# Side-chain changes in an antibody Fv against a Rhizobium immunity protein

The target is a Rap1a/Tai family immunity protein from Rhizobium: MKWLGLLVLTSLFPATACAFTGAELIQADKSFATGYVFGVVEYQTGVLDNDDPDFMKVRNCVINARMTAGTFYDVSVQYFRTHPKALTEPAFGGIIKAMKDMCQ

The starting Fv, numbered sequentially along each chain, is: VH: EVQLVQSGAEVKKPGESLKISCKGSGYTNKVVLIGWVRQMPGKGLEWMGIILININIIRYSPSFQGQVTISADKSITTAYLQWSSLKASDTAMYYCARTSYDDDEDFLHWGQGTLVTVSS VL: DIVMTQTPLSSPVTLGQPASISCRSSQSLVFLLGRQLLYWLQQRPGQPPRLLIYEASNRASGVPDRFSGSGAGTDFTLKISRVEAEDVGVYYCMQLYNDSHTFGGGTKVEIK

Modelled complex:
């Protein structure tokens, strides 16, 4: 009777419904990954509405850095290389942390 | 106020090495992006590359990749431009410029220039 | 690379008369928050470049109001309403939009 229980356990092993990860970002085609990073940065600086002073400080720092999309990508990659735990997390979260780390 | 002070003029022979500097002061923001620009005699301006000093991120213009080395010393807010083996065609004026904003409203401050002359 | 096409190459101008310099980019220079990453520089004889106009239309600190920038997207113009002797030099447009930051070819302004 336990053979049905084993099949149910294997069918209940969920595929992780994760966002695009930091590891996947680093392994992706560079042109695509650069566009993804730029999109996250544009969202962080232009769309998010947050009155937290610490958020606004980072936002203003990123805007004033005058960096290209390619430079935002390089900053993000350096962050993932120095923070391996971020590799298993959603890429957008790591990119936001990378900008915060650069600006502190 | 932001100031960029470059090292003095250099007279060199082909094959010699050279490292010129750009020392910044008066920065209020921690993010400092410094670019290097070449101006050959009688010619226009050419972008060579940039460095983000605080985390040492470097990007070269394609035509200068592998031709020069850009580096920095964060502790003294100084960027460097370096040749391992100079050529006569490296004779030019070299400028550094800050391409990131500071809180003082102005950006794109320029150093005074470093004239490099390479001749036998 | 973003190609910056600057015209004219030379602009001899009678003292007190206007000058107009055009810059065209090979692609749009609109960046984060709608900022236009187009800049105008002045280089007087024997001097380093100096920022005149940032983000297409904003005068840098200490720049006289006879200098004005206009345009959007790919087409930009620098105007000098009344040229003075101190305005002699070469003017460059520059883009900071992508990694291979590029300059226009320059426009020499001189008094005839």
């Amino acid at each position: 009777m336990k053979w049905l229980g084993l099949l149910v356990l294997t069918s209940l092993f969920p595929a992780t419904a994760c966002a695009f990860t930091g590891a996947e970002l680093i392994q992706a085609d560079k042109s695509f990954a650069t566009g993804y990073v730029f999109g996250v940065v544009e969202y962080q600086t232009g769309v998010l509405d947050n009155d937290d002073p610490d958020f606004m400080k980072v936002r203003n720092c990123v805007i004033n850095a005058r960096m290209t999309a390619g430079t935002f990508y390089d900053v993000s990659v350096q962050y993932f290389r120095t923070h391996p735990k971020a590799l298993t997390e959603p890429a957008f979260g790591g990119i936001i942390k990378a900008m915060k780390d650069m600006c502190q | 106020e932001v100031q960029l002070v470059q090292s003095g003029a250099e007279v060199k022979k082909p094959g010699e090495s050279l490292k010129i500097s750009c020392k910044g002061s008066g920065y209020t923001n921690k993010v400092v992006l410094i670019g290097w620009v070449r101006q050959m005699p009688g010619k226009g301006l050419e972008w060579m590359g940039i460095i983000l000093i605080n985390i040492n991120i470097i990007r070269y213009s394609p035509s200068f990749q592998g031709q020069v080395t850009i580096s920095a010393d964060k502790s003294i807010t100084t960027a460097y431009l370096q040749w391992s083996s100079l050529k006569a065609s490296d004779t030019a004026m070299y400028y550094c410029a800050r391409t990131s904003y500071d809180d003082d409203e102005d950006f794109l401050h320029w150093g005074q220039g470093t004239l490099v002359t390479v001749s036998s | 690379d973003i190609v910056m096409t600057q015209t004219p190459l030379s602009s001899p101008v009678t003292l007190g008369q206007p000058a107009s310099i055009s810059c065209r980019s090979s692609q749009s220079l609109v960046f984060l928050l709608g900022r236009q990453l187009l800049y105008w520089l002045q280089q007087r004889p024997g001097q380093p470049p100096r920022l005149l106009i940032y983000e297409a239309s904003n005068r840098a600190s200490g720049v006289p109001d006879r200098f004005s920038g206009s345009g959007a997207g790919t087409d930009f113009t620098l105007k000098i309403s009344r040229v003075e002797a101190e305005d002699v030099g070469v003017y460059y447009c520059m883009q900071l939009y992508n990694d291979s930051h590029t300059f226009g070819g320059g426009t020499k302004v001189e008094i005839k």

All structures and outcomes described here are computed, and none has been confirmed by experiment.

## Heavy-chain T99L

With heavy-chain T99L, predicted affinity worsens relative to the starting design, which serves as the reference. Thr99 in CDR-H3 only grazes target Arg66. The variant cannot be placed reliably on the target, so its contacts offer no explanation, although leucine may be too bulky here. Thr99 stays.

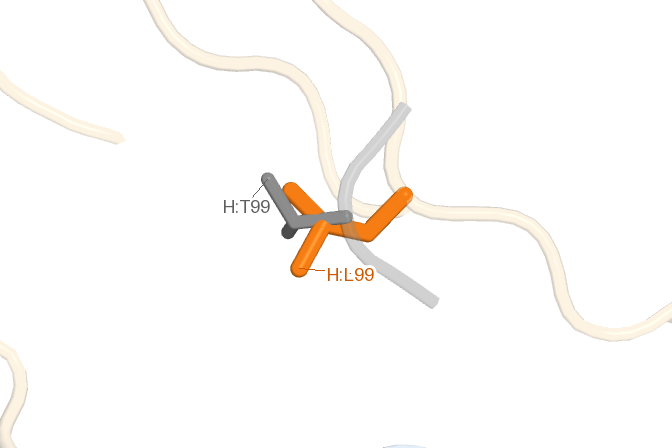
Heavy-chain T99L, with the old side chain gray and the new one orange; target residues, blue in close-ups, are too distant to be drawn here. The close-ups each come from a single predicted structure, whose polar contacts are dashed; the text goes by what most predictions agree on, which may be fewer bonds.

## Heavy-chain D103N

Under heavy-chain D103N, modelled binding holds steady against the reference. Asp103 in CDR-H3 brushes target Asn64, while the similarly shaped but neutral asparagine makes no consistent contact. The charge appears to contribute little, and the reference is unchanged.

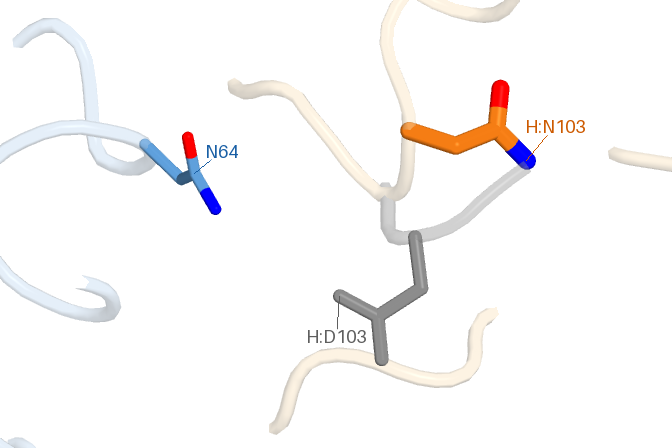
Heavy-chain D103N, shown with target Asn64.

## Heavy-chain D103Q

An Fv carrying heavy-chain D103Q is expected to bind on par with the reference. Glutamine reaches further than aspartate or asparagine, yet finds no stable partner to replace the faint contact with target Asn64. Asp103 is retained.

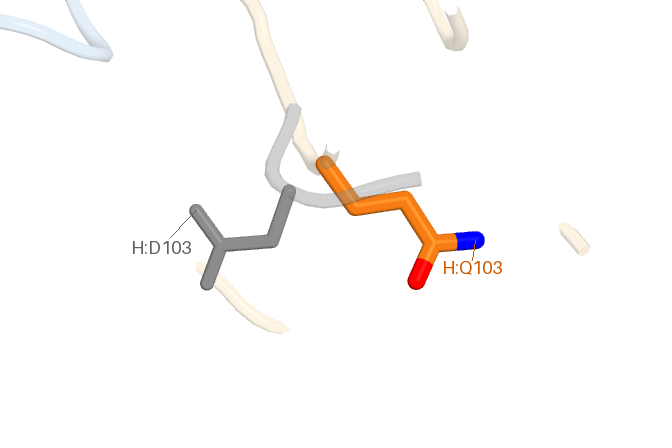
Heavy-chain D103Q, with the old binder laid onto the new pose and no target residue near enough to draw.

## Light-chain Y39S

Light-chain Y39S probably makes no real difference to predicted affinity. Tyr39 in CDR-L1 hydrogen-bonds to target Arg66, whereas the short serine has no lasting contact. Heavy-chain Arg59 also stops packing against target Thr71. Both interactions seem dispensable, but the change is not adopted.

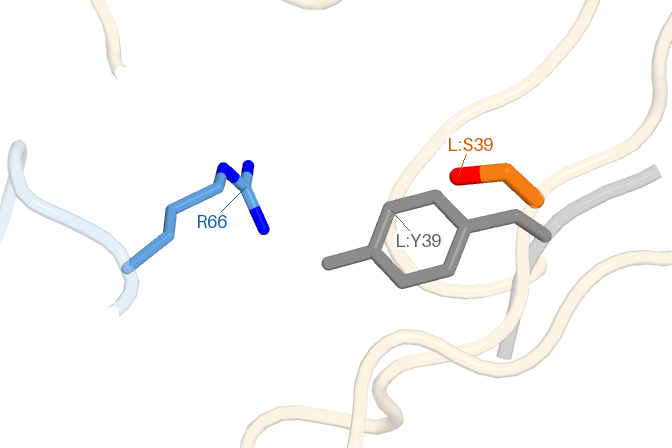
Light-chain Y39S, shown with target Arg66.

## Heavy-chain N54M

Of the reference and the heavy-chain N54M variant, the better predicted binder is the reference, by a wide margin. Asn54 in CDR-H2 hydrogen-bonds to the backbone of target Met102; with methionine, no dependable binding arrangement emerges. A longer, nonpolar side chain may fit poorly beside that polar backbone. Asn54 stays.

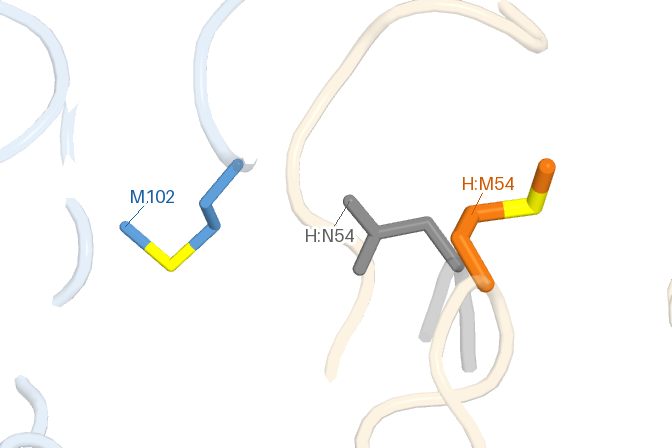
Heavy-chain N54M, shown with target Met102.

## Heavy-chain I55N

The binding prediction for heavy-chain I55N is no change. Ile55 in CDR-H2 rests against target Val75 and Met102, and its backbone hydrogen-bonds to target Gln78. Asparagine gives up Val75, keeps the rest and adds a side-chain hydrogen bond to Gln78. Elsewhere, heavy-chain Leu52 meets target Met67, while light-chain Leu33 leaves target Ile63. Gains and losses plausibly cancel, and the reference stands.

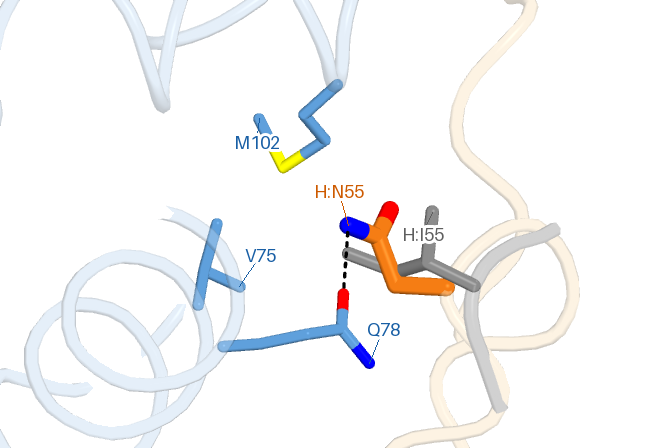
Heavy-chain I55N, shown with target Val75, Gln78 and Met102.

## Light-chain N98L

With light-chain N98L, computed affinity for the target falls. Asn98 in CDR-L3 lightly touches target Thr68, and the variant's position on the target is uncertain. Leucine may suit this partly polar neighbourhood poorly, though so faint a contact does not explain the loss. The change is dropped.

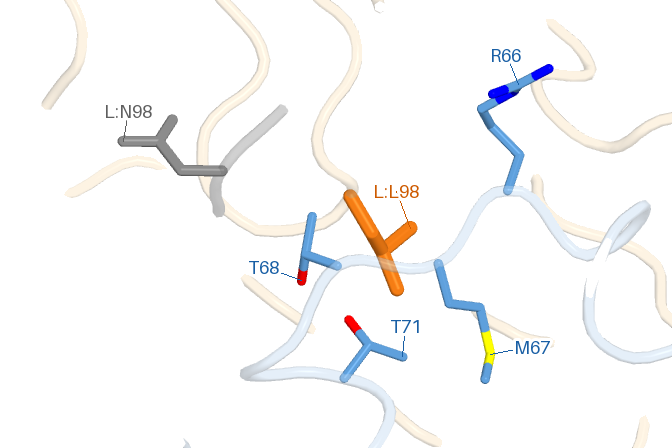
Light-chain N98L, laid onto the earlier design's pose, with target Arg66, Met67, Thr68 and Thr71.

## Heavy-chain L33V

Under heavy-chain L33V, predicted binding stays level with the reference. Leu33 in CDR-H1 skims target Ala65, Arg66 and Met67, while the smaller valine skims only Ala65. Heavy-chain Leu52 gains packing against target Met67 and Thr71, perhaps compensating. The reference keeps leucine.

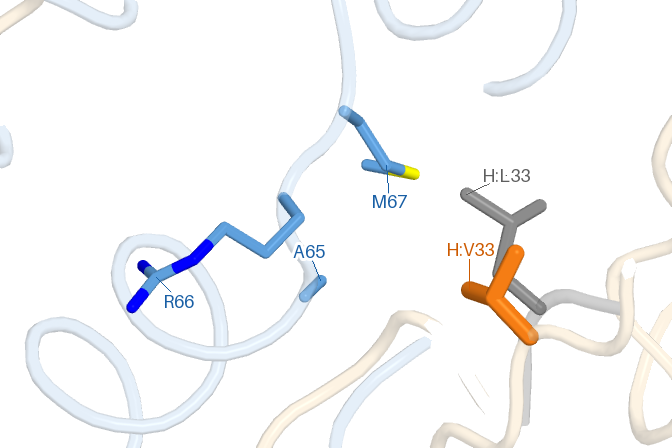
Heavy-chain L33V, shown with target Ala65, Arg66 and Met67.

## Heavy-chain Y101G

An Fv carrying heavy-chain Y101G is expected to bind better than the reference. Tyr101 in CDR-H3 lies against target Asn64 and Arg66, hydrogen-bonds to Arg66 and makes a backbone-to-backbone hydrogen bond with Asn64. Glycine keeps only the backbone bond.

Meanwhile, heavy-chain Asp104 gains a salt bridge with target Arg66, light-chain Asp99 gains a hydrogen bond to the backbone of target Gly70, and heavy-chain Asn54 loses its bond to target Met102. Removing the ring may give the loop room and flexibility to settle around Arg66. This variant becomes the reference.

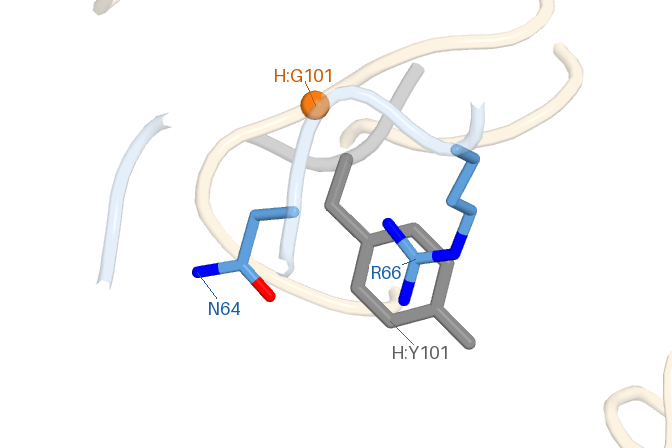
Heavy-chain Y101G, shown with target Asn64 and Arg66.

## Light-chain R35I

Light-chain R35I probably leaves modelled affinity where it is. Arg35 in CDR-L1 packs against target Ile63 and hydrogen-bonds to its backbone, but sits near the like charge of target Arg66. Isoleucine makes no persistent contact. The heavy-chain Asn54 bond returns, while the recently gained interactions of heavy-chain Asp104 and light-chain Asp99 disappear. Relief of repulsion may help offset the losses. Arg35 stays.

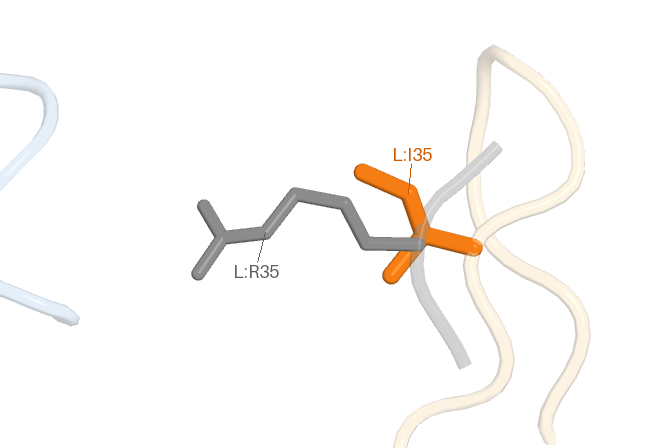
Light-chain R35I, with the old binder laid onto the new pose and no target residue within drawing range.

## Heavy-chain L33F

Between the reference and the heavy-chain L33F variant, the reference is predicted to bind far better. Leu33 in CDR-H1 now packs against target Met67, and phenylalanine leaves the complex without a trustworthy arrangement. Since valine is tolerated in the starting design, the likely problem is a rigid ring too large for the space. The change is discarded.

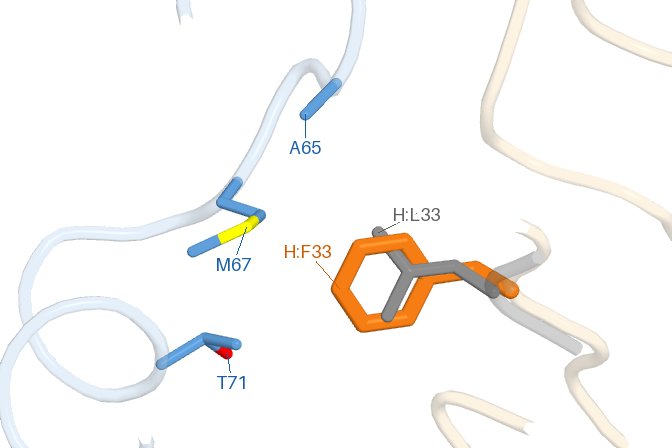
Heavy-chain L33F, shown with target Ala65, Met67 and Thr71.

## Light-chain Y97S

The computed verdict on light-chain Y97S is no change in binding. Tyr97 in CDR-L3 has only glancing contact with target Thr68 and Ala69, and serine still grazes Thr68. Light-chain Phe31 gains packing against target Thr68, while light-chain Glu55 loses its salt bridge with target Arg66. The ring seems to add little, and the reference stands.

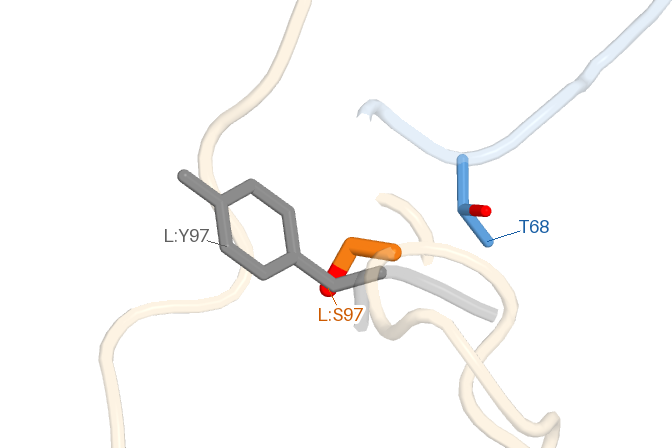
Light-chain Y97S, shown with target Thr68.

## Heavy-chain K30E

With heavy-chain K30E, predicted affinity is maintained. Lys30 in CDR-H1 brushes target Met102 and Gln104; glutamate brushes target Lys57, Cys103 and Gln104 without forming a salt bridge. Light-chain Asp99 loses its bond to target Gly70. Position 30 appears too peripheral for charge reversal to matter, and lysine is kept.

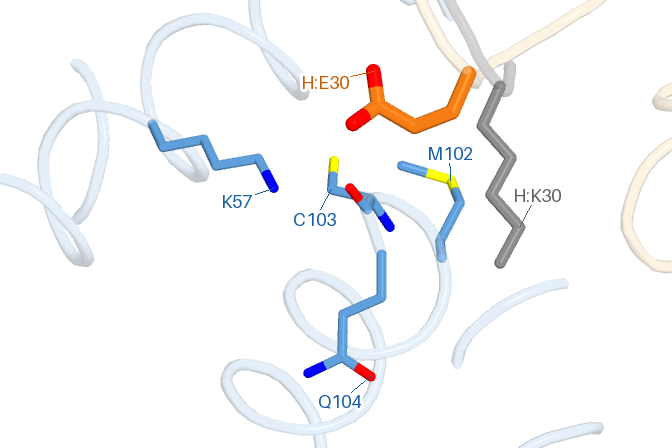
Heavy-chain K30E, shown with target Lys57, Met102, Cys103 and Gln104.

## Light-chain F31Y

Under light-chain F31Y, modelled binding holds level with the reference. Phe31 in CDR-L1 lies against target Phe38, and tyrosine extends this packing to target Arg66 and Phe72. Heavy-chain Asn54 also regains its bond to target Met102. The contacts do not explain why these additions bring no benefit. Phe31 remains.

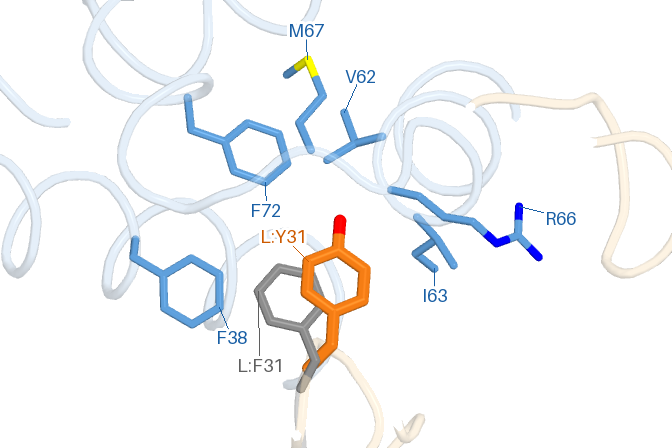
Light-chain F31Y, shown with target Phe38, Val62, Ile63, Arg66, Met67 and Phe72.

## Light-chain L37R

An Fv carrying light-chain L37R is expected to bind far better than the reference. Leu37 in CDR-L1 has no consistent contact with the target, whereas arginine lies along target Arg66 and hydrogen-bonds to the backbone of target Met67. Its length and hydrogen-bond donors plausibly let it reach a backbone carbonyl, outweighing the cost of a nearby like charge.

Light-chain Phe31 and Asp99 also gain packing against target Thr68, and Asp99 trades its hydrogen bond to target Gly70 for one to Thr71. Light-chain Arg35 loses its bond to target Ile63. This variant becomes the reference.

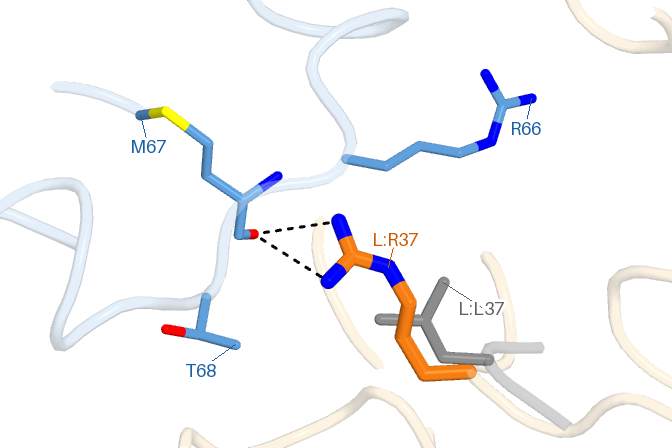
Light-chain L37R, shown with target Arg66, Met67 and Thr68.

## Light-chain L96G

Light-chain L96G probably has no real effect on predicted affinity. Leucine and glycine alike only skim target Thr68 from this CDR-L3 position. Hydrogen bonds from the heavy-chain Asp102 backbone to target Asn64 and from light-chain Asp99 to target Thr71 disappear, suggesting that neither is essential. Leu96 stays.

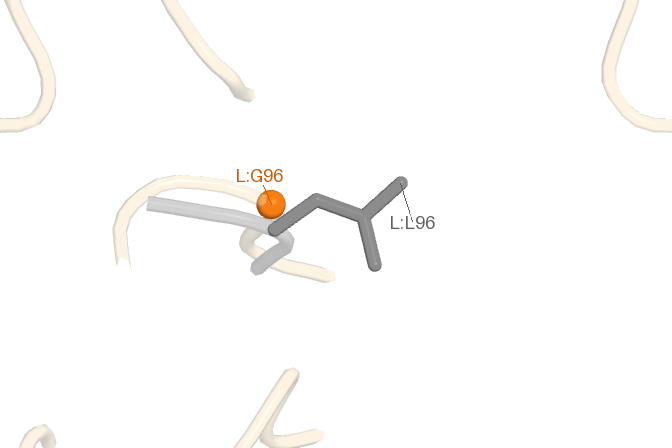
Light-chain L96G, with no target residue close enough to appear.

## Heavy-chain D104T

Of the reference and the heavy-chain D104T variant, neither is predicted to bind better. Asp104 in CDR-H3 now hydrogen-bonds to target Arg66 through its backbone, and threonine does the same, which probably explains the tolerance. Light-chain Phe31 adds contact with target Ala69. The change is not carried forward.

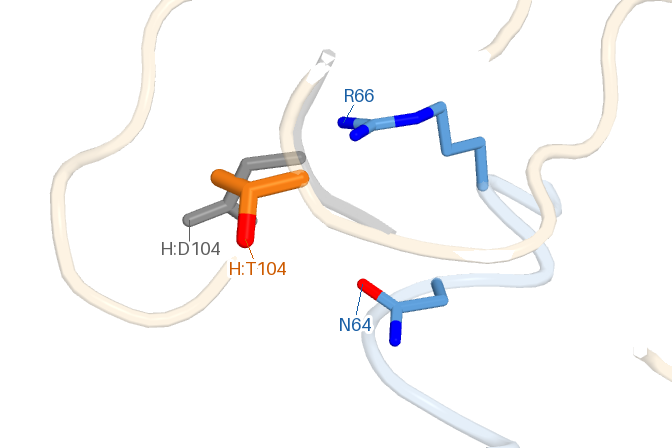
Heavy-chain D104T, shown with target Asn64 and Arg66.

## Heavy-chain I55Y

The binding prediction for heavy-chain I55Y is a gain. Ile55 in CDR-H2 packs against target Val75, and its backbone hydrogen-bonds to target Gln78. Tyrosine preserves both interactions, adds packing against target Gln78 and Met102, and hydrogen-bonds to the Met102 backbone. Where asparagine exchanges packing for a polar contact, a hydroxyl-bearing ring appears to supply both. The change is kept.

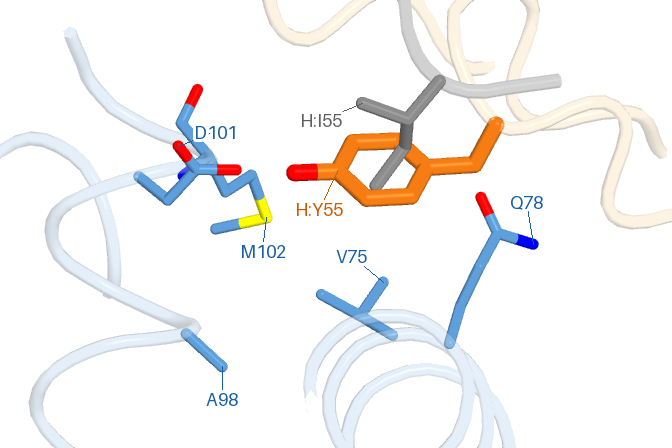
Heavy-chain I55Y, shown with target Val75, Gln78, Ala98, Asp101 and Met102.

## Heavy-chain I55Y+Y101G with light-chain L37R

The best design overall combines heavy-chain I55Y+Y101G with light-chain L37R. Its interface is modelled with confidence, and it is predicted to bind far better than the start.

Its sequence is: VH: EVQLVQSGAEVKKPGESLKISCKGSGYTNKVVLIGWVRQMPGKGLEWMGIILINYNIIRYSPSFQGQVTISADKSITTAYLQWSSLKASDTAMYYCARTSGDDDEDFLHWGQGTLVTVSS VL: DIVMTQTPLSSPVTLGQPASISCRSSQSLVFLLGRQRLYWLQQRPGQPPRLLIYEASNRASGVPDRFSGSGAGTDFTLKISRVEAEDVGVYYCMQLYNDSHTFGGGTKVEIK

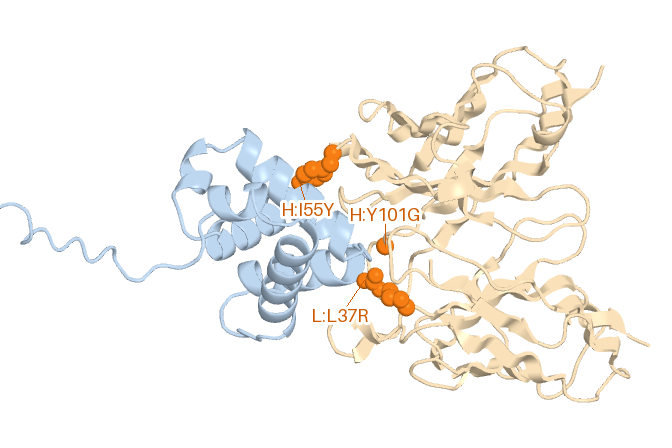
The whole final complex, with the target pale blue, the binder pale orange and the side chains that differ from the start as orange spheres.

The predictions favor a binder that closely surrounds the target segment from Asn64 to Thr68. They prefer glycine to tyrosine at heavy-chain 101, where CDR-H3 hydrogen-bonds through its backbone, and a long hydrogen-bond donor, arginine, at light-chain 37. Acidic light-chain residues complete this region: Glu55 pairs with target Arg66, and Asp99 hydrogen-bonds to target Thr68 and Thr71.

On the neighbouring helices, the models favor a ring with a polar tip at heavy-chain 55, against target Val75, Gln78 and Met102. Either phenylalanine or tyrosine serves at light-chain 31, against target Phe38. Light-chain Leu32 and Leu33 and heavy-chain Val31 and Ile57 add nonpolar packing, and heavy-chain Arg59 pairs with target Asp74, although no variant tests these positions.

The predictions argue against an aromatic ring as large as phenylalanine at heavy-chain 33, where leucine or valine fits. They also argue against replacing the small polar residues at heavy-chain 54 and 99 and light-chain 98 with larger hydrophobic ones, even where the original side chain makes little contact with the target.